# Side-chain recognition between a nanobody and a DUF503 protein

The target is a DUF503 domain-containing protein from Thermodesulfobacteriota.

Target sequence: MVVGIAKIEIFFPEPNSLKSKRKILKALIHKLESQFKKISLAEVDGHDLWQKTTLGISIVGKDQKFVDSKLTSILNFIKNDGNIEIIKAEIDFISY

Starting nanobody, numbered sequentially along the chain: EVQLVESGGGLVQAGGFLRLSCELRGSTLSVNSMAWFRQAPGKEREFVAGMGSTTRYAEFVKGRFTISRDNAKSTVYLQMSSLKPEDTAIYFCARVLEGTRGPGGFTALYWGRGTQVTVSS

Here is the predicted structure of the unmutated complex.
Amino acid sequence: MVVGIAKIEIFFPEPNSLKSKRKILKALIHKLESQFKKISLAEVDGHDLWQKTTLGISIVGKDQKFVDSKLTSILNFIKNDGNIEIIKAEIDFISY
Amino acid sequence: EVQLVESGGGLVQAGGFLRLSCELRGSTLSVNSMAWFRQAPGKEREFVAGMGSTTRYAEFVKGRFTISRDNAKSTVYLQMSSLKPEDTAIYFCARVLEGTRGPGGFTALYWGRGTQVTVSS
């Protein structure tokens, strides 16, 4: 089995307060949890930043091809949200 | 552990040519955006060429280098011609996300080990 890990740094171009950034982020997280089943998702940094956050995502799958394909779909979904921009993303795979 | 394996580097005289290869293992090349970066001694890693929905080149290599892919071999190529001593660097293949703020509009997701290119005068 393979565990896929993604660390995604996100920029919020429009919010002018922490409250408005958190609203956009909550909406993004809800969409991700609705569209992609059996993922682990957390904000791992940037809780107090107006225009940035870092998300951590992990998934498990049968092989690296499956896990890479699913992470790619998740990254494209985030990229196409329309209210955010990805400024950095890294992925890695761990075989067990 | 996705593996990107670069090859084809070496020593070449100025004005010469090289073809770099990058094999993608553990994923499907046809659905992935790929790019080449390079790092000269004492410098930061910089974008060279990328291939996604469109093909893009850094200003400094326009007209001299061509990126291409062979999906049947899961391989991306960088054809380099008219090489100059300033092209001396370690060349890295990367799987990238297209349509981001990164160099050339790409964000590197994971990297190969790199292949050394040395251009003598």

All structures and binding outcomes here are predictions, with no measurements behind them.

## 1. L109M

The CDR3 mutation L109M leaves computed binding about where it starts. Leu109 lies against target Leu75, Ala89 and Ile91, and its backbone hydrogen-bonds to that of Ile91. Methionine keeps all but the Ala89 contact, while elsewhere CDR3 gains contacts and CDR1 loses hydrogen bonds. Another nonpolar side chain appears acceptable here, but the starting design remains the current lead.

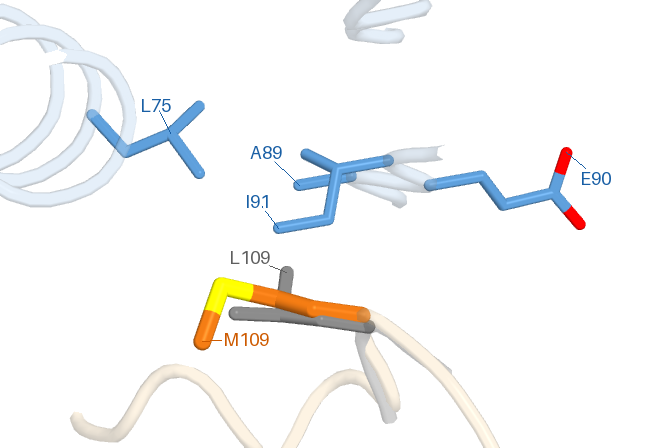
L109M beside target Leu75, Ala89, Glu90 and Ile91, with the old side chain gray, the new one orange and target residues blue. In every panel, a dashed line is a polar contact in that particular model; only those that persist from model to model count as bonds in the text.

## 2. G26D

G26D, in CDR1, is neither favored nor disfavored by the calculation. Gly26 makes a backbone hydrogen bond with target Lys65, which aspartate only grazes. The bond from binder Ser27 to target Asp68 also disappears, suggesting that these CDR1 contacts contribute little.

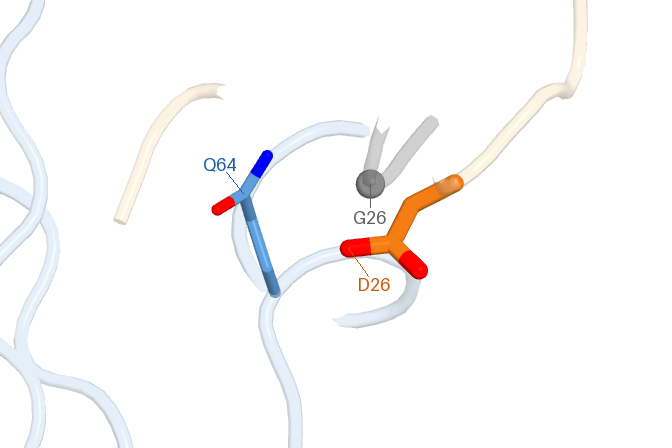
G26D with target Gln64.

## 3. L97H

With L97H, in CDR3, computed binding goes down sharply. Leu97 rests on the target's helical Leu75, whereas the histidine variant cannot be placed reliably on the target. A polar ring is probably a poor substitute for leucine against this nonpolar neighbor.

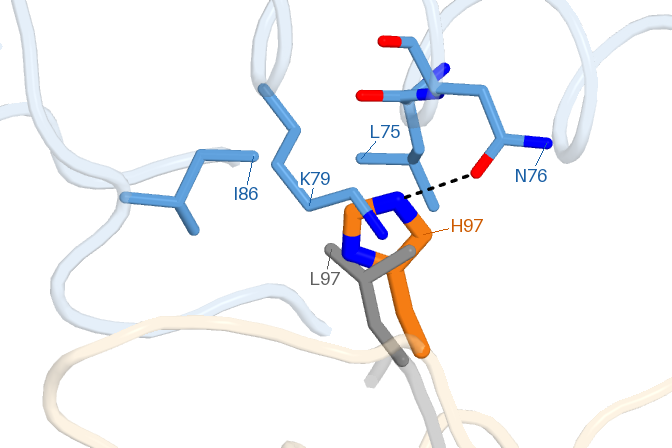
L97H near target Leu75, Asn76, Lys79 and Ile86.

## 4. R95S

The calculation strongly disfavors R95S. In CDR3, Arg95 forms a salt bridge with Asp68 and a hydrogen bond to Thr72, both on the target helix. The variant has no dependable binding geometry, plausibly because serine lacks both the charge and the reach for these interactions.

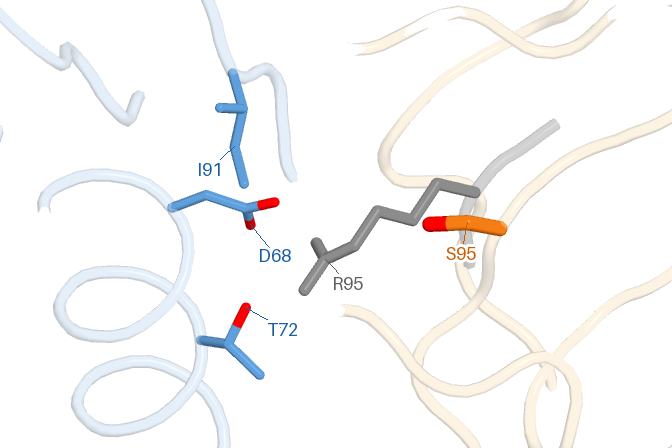
R95S with target Asp68, Thr72 and Ile91.

## 5. R95K

R95K leaves computed binding essentially unchanged. Lysine reproduces arginine's salt bridge to target Asp68 and hydrogen bond to Thr72, and also leans against Thr72. Set beside serine, this suggests that the position needs a long, positively charged side chain, and that either will serve. The current lead keeps arginine.

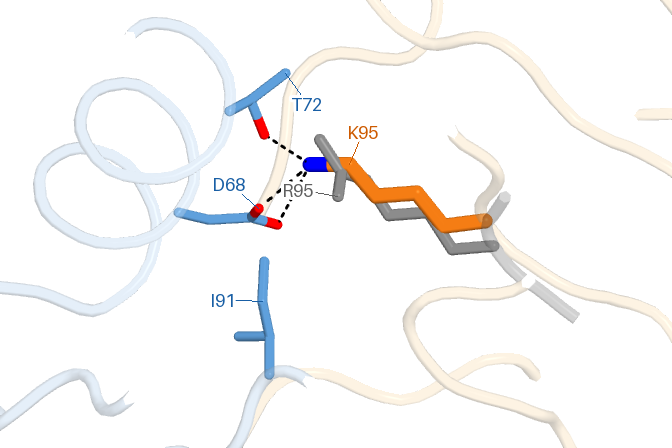
R95K with target Asp68, Thr72 and Ile91.

## 6. T100Q

Computed binding falls steeply with T100Q, in CDR3. Thr100 only brushes target Lys79 and Ile86, yet glutamine leaves no trustworthy model of the complex. The contacts do not explain this loss, although the branched threonine may help shape the loop.

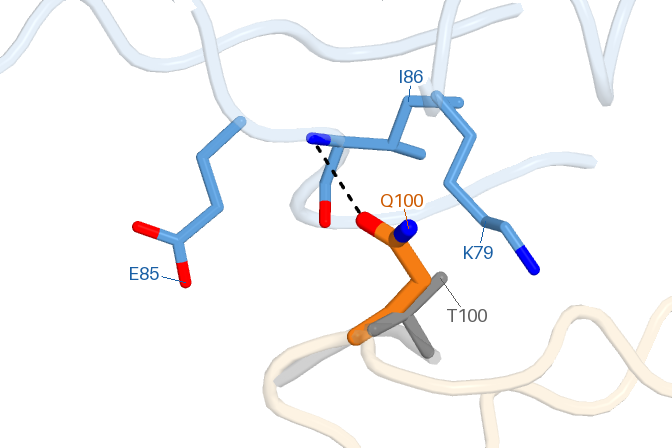
T100Q near target Lys79, Glu85 and Ile86.

## 7. T107I

T107I, in CDR3, is favored by the calculation and becomes the current lead. Thr107 contacts only target Lys88, while isoleucine spreads along the strand over Ile86, Ile87, Lys88 and Ala89. Exchanging a hydroxyl for a larger hydrocarbon group probably gives a better fit to this largely nonpolar stretch. At the binder's N-terminus, Gln3 takes over from Val2 in contacting target Gln64.

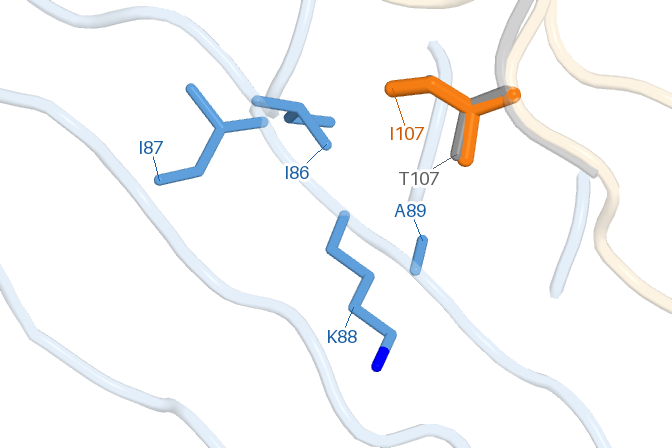
T107I beside target Ile86, Ile87, Lys88 and Ala89.

## 8. Y110G

Y110G sends computed binding far below that of the current lead. The CDR3 residue Tyr110 lies against target Asp68, Ile91 and Phe93 and hydrogen-bonds to Asp68, spanning helix and strand. Glycine removes the whole side chain, and no reliable complex emerges. Lost aromatic packing is a likely cause, though the missing hydroxyl and a looser backbone may contribute.

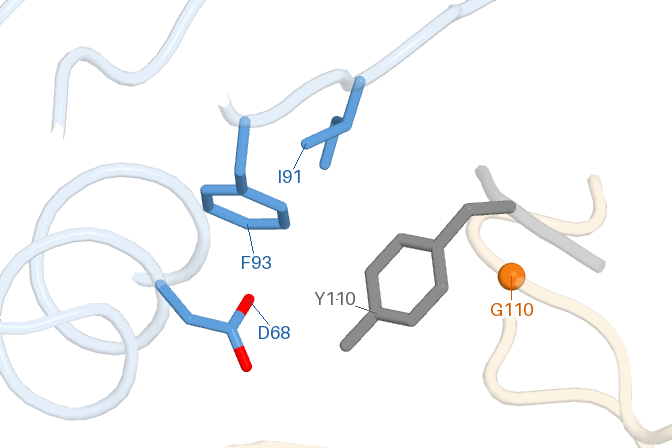
Y110G with target Asp68, Ile91 and Phe93.

## 9. L109Q

The L109Q variant is strongly disfavored by the calculation. Glutamine retains the backbone bond and packing with target Ile91 but gives up Leu75 and Ala89, and binder Gln3 and Ser27 lose their hydrogen bonds to the target. Methionine also gives up Ala89 at no evident cost, so the likelier problem is a polar amide that fails to cover Leu75.

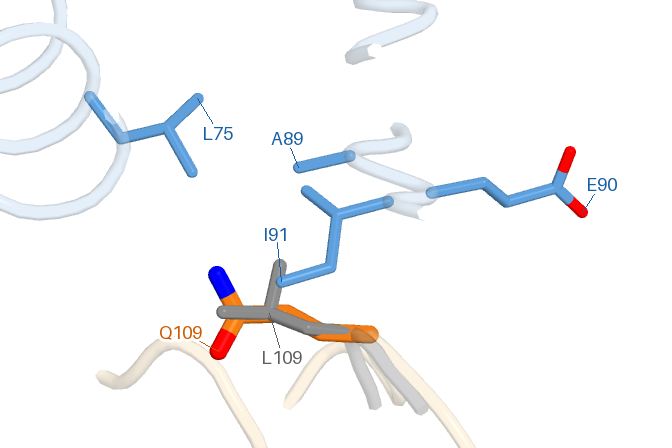
L109Q beside target Leu75, Ala89, Glu90 and Ile91.

## 10. I107G

Computed binding drops a long way with I107G. Ile107 covers the target strand from Ile86 to Ala89, whereas glycine makes no lasting contact. A new contact between binder Thr100 and target Ile86 does not compensate, which supports a substantial role for side-chain packing at position 107.

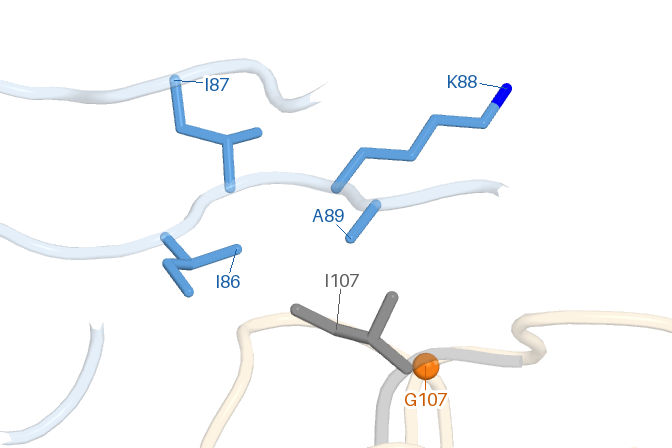
I107G beside target Ile86, Ile87, Lys88 and Ala89.

## 11. L97I

L97I lowers computed binding. In the current lead, Leu97 sits against target Lys79, while isoleucine only skims Leu75, Asn76 and Ile86. The two side chains are equal in size and similarly nonpolar, so shape is the probable cause: branching next to the backbone may fit this site less well.

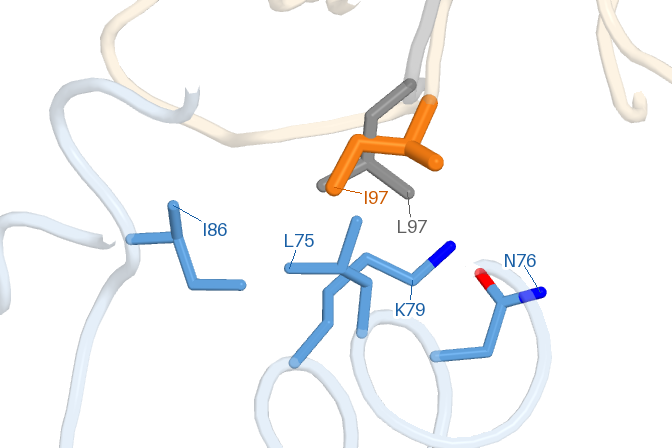
L97I near target Leu75, Asn76, Lys79 and Ile86.

## 12. L97S

The calculation heavily disfavors L97S. Serine removes the hydrocarbon that meets target Lys79, and the variant finds no convincing placement. Together with histidine and isoleucine, it suggests that position 97 depends on both nonpolar bulk and leucine's particular shape.

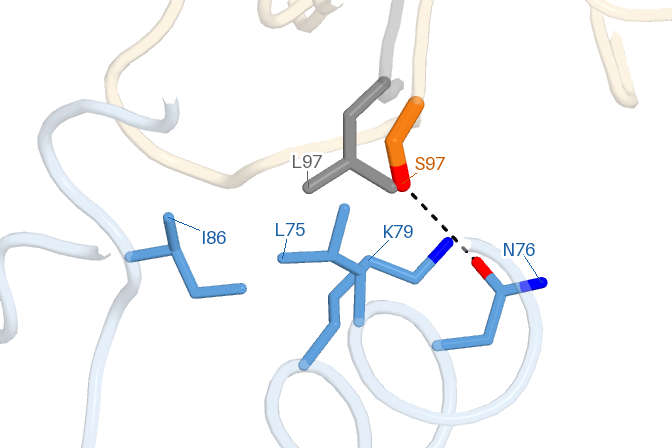
L97S near target Leu75, Asn76, Lys79 and Ile86.

## 13. A108L

With A108L, in CDR3, computed binding goes down greatly. Neither alanine nor leucine makes more than glancing contact with target Ala89. However, binder Tyr110 loses its packing against target Asp68 and Ile91, and binder Ser27 loses its bond to Asp68. The extra bulk may act indirectly by disturbing the loop that presents Tyr110.

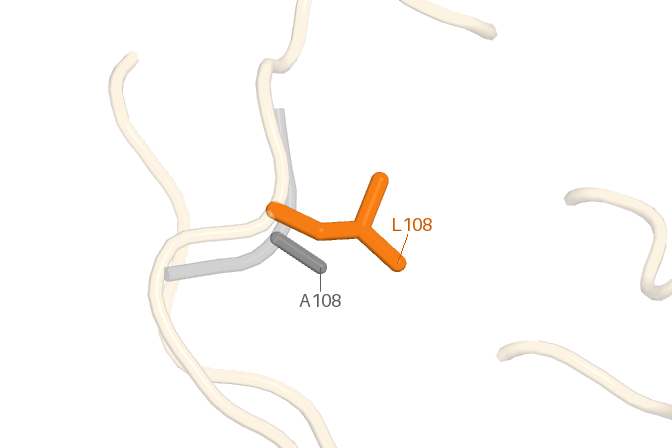
A108L, with no target residue close enough to be drawn.

## 14. E98F

E98F, also in CDR3, is disfavored by the calculation. Glu98 hydrogen-bonds to target Lys79 through its backbone, and phenylalanine preserves that bond. Elsewhere, binder Ile107 parts from target Ala89 and binder Gln3 from target Gln64. These shifts, or the removal of a negative charge near Lys79, could account for the decline.

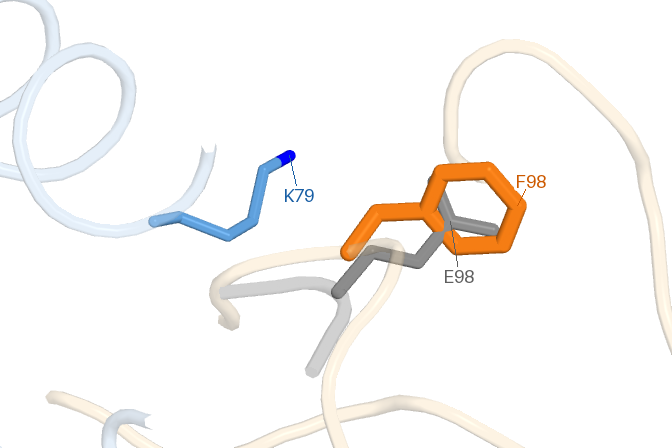
E98F with target Lys79.

## 15. L109Y

Computed binding goes up with L109Y, which joins T107I in the current lead. Tyrosine meets the same target residues as leucine, Leu75, Ala89 and Ile91, and keeps the backbone bond to Ile91. Elsewhere, binder Val2 replaces Gln3 at target Gln64 and also reaches Asp68, while binder Leu97 leaves target Lys79. The unchanged partners of position 109 do not explain the gain, but a broad ring may cover them more fully.

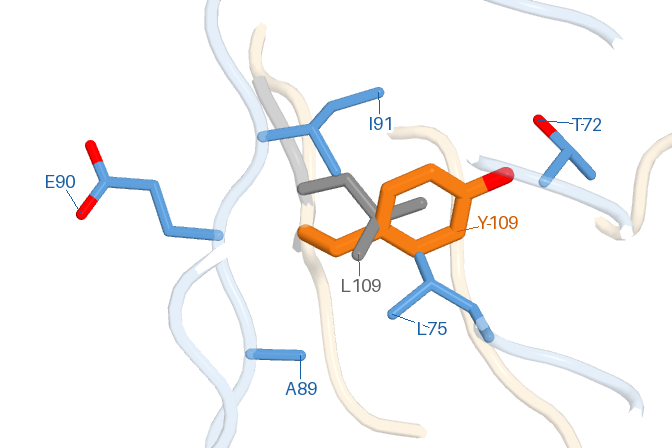
L109Y beside target Thr72, Leu75, Ala89, Glu90 and Ile91.

## 16. L97I

Made alongside Tyr109, L97I brings computed binding down. Leu97 now rests on target Ile86, and isoleucine does the same, so the contacts offer no explanation. Seeing the penalty in both backgrounds strengthens the inference that leucine's shape matters.

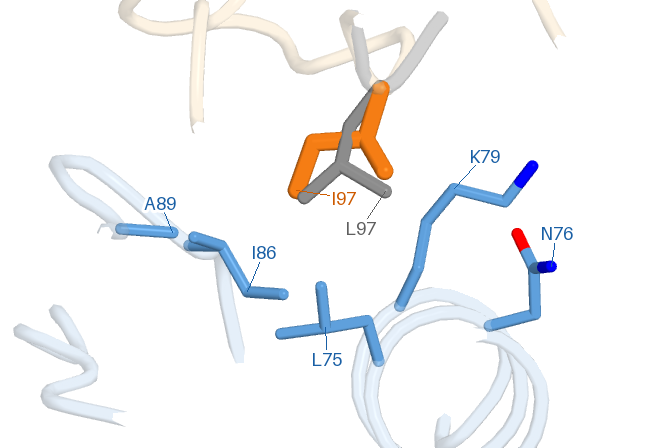
L97I near target Leu75, Asn76, Lys79, Ile86 and Ala89.

## 17. I107D

I107D is strongly disfavored by the calculation. Ile107 lies along target Ile86, Ile87 and Lys88 in the current lead, whereas the aspartate variant yields no credible arrangement. Despite the nearby lysine, stripping water from a carboxylate probably costs too much on this surface.

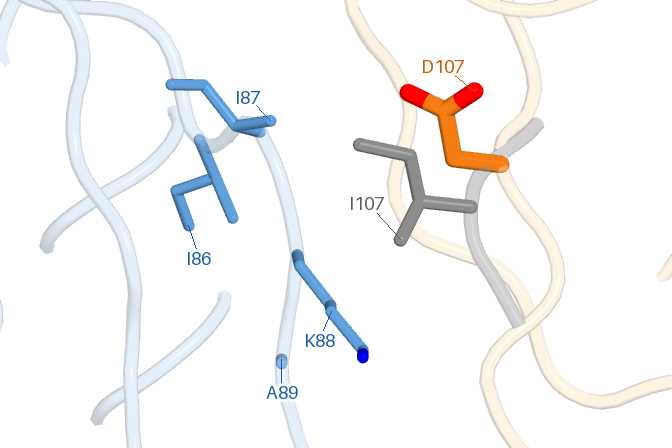
I107D beside target Ile86, Ile87, Lys88 and Ala89.

## 18. I107N

I107N causes a large fall in computed binding. Asparagine gains a hydrogen bond to the backbone of target Ile86 but loses isoleucine's packing along the strand. Since a neutral residue also fares badly, charge alone is unlikely to explain the aspartate result, and nonpolar contact seems to be what counts.

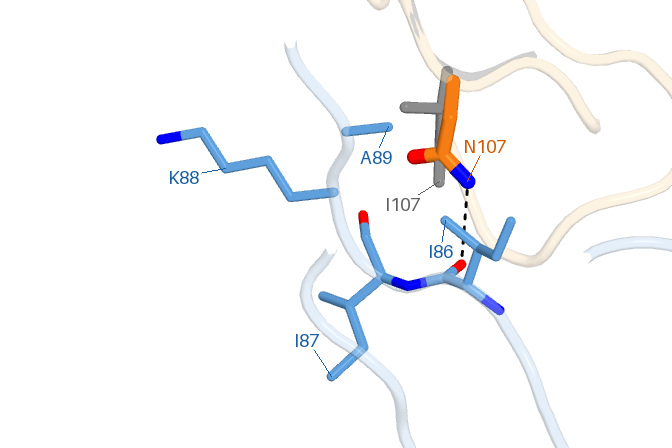
I107N beside target Ile86, Ile87, Lys88 and Ala89.

## The final design

The best design overall is T107I/L109Y. Its computed binding is far above that of the starting nanobody, and its interface is predicted with moderate confidence.

Final sequence: EVQLVESGGGLVQAGGFLRLSCELRGSTLSVNSMAWFRQAPGKEREFVAGMGSTTRYAEFVKGRFTISRDNAKSTVYLQMSSLKPEDTAIYFCARVLEGTRGPGGFIAYYWGRGTQVTVSS

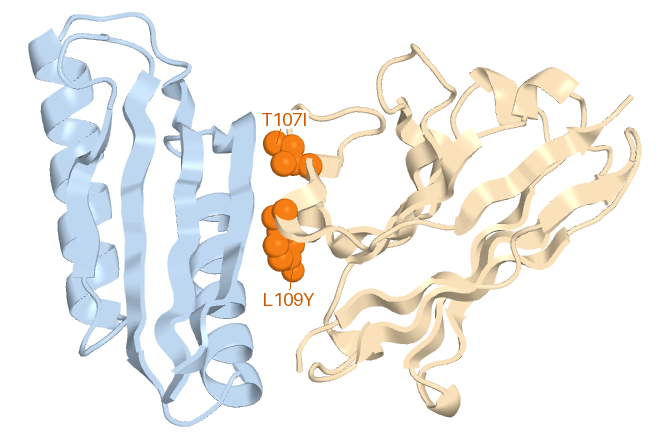
The final complex, with the target pale blue, the binder pale orange and the T107I/L109Y side chains as orange spheres.

## What this target wants from a binder

The predictions favor an interface carried by CDR3, with nonpolar side chains laid along the target strand and the adjoining helix. They prefer isoleucine at binder position 107, against target Ile86 to Lys88. At position 109, over target Leu75, Ala89 and Ile91, tyrosine does best and leucine or methionine is serviceable. Binder Tyr110 is worth keeping against target Ile91 and Phe93, and leucine outperforms every alternative tried at 97. Position 95 calls for arginine or lysine to pair with target Asp68.

The predictions disfavor glycine at 107 or 110, aspartate or asparagine at 107, glutamine at 109 and serine at 95. They also penalize larger side chains in place of Glu98, Thr100 and Ala108, so sparse side-chain contact does not mean that a CDR3 position is free to change.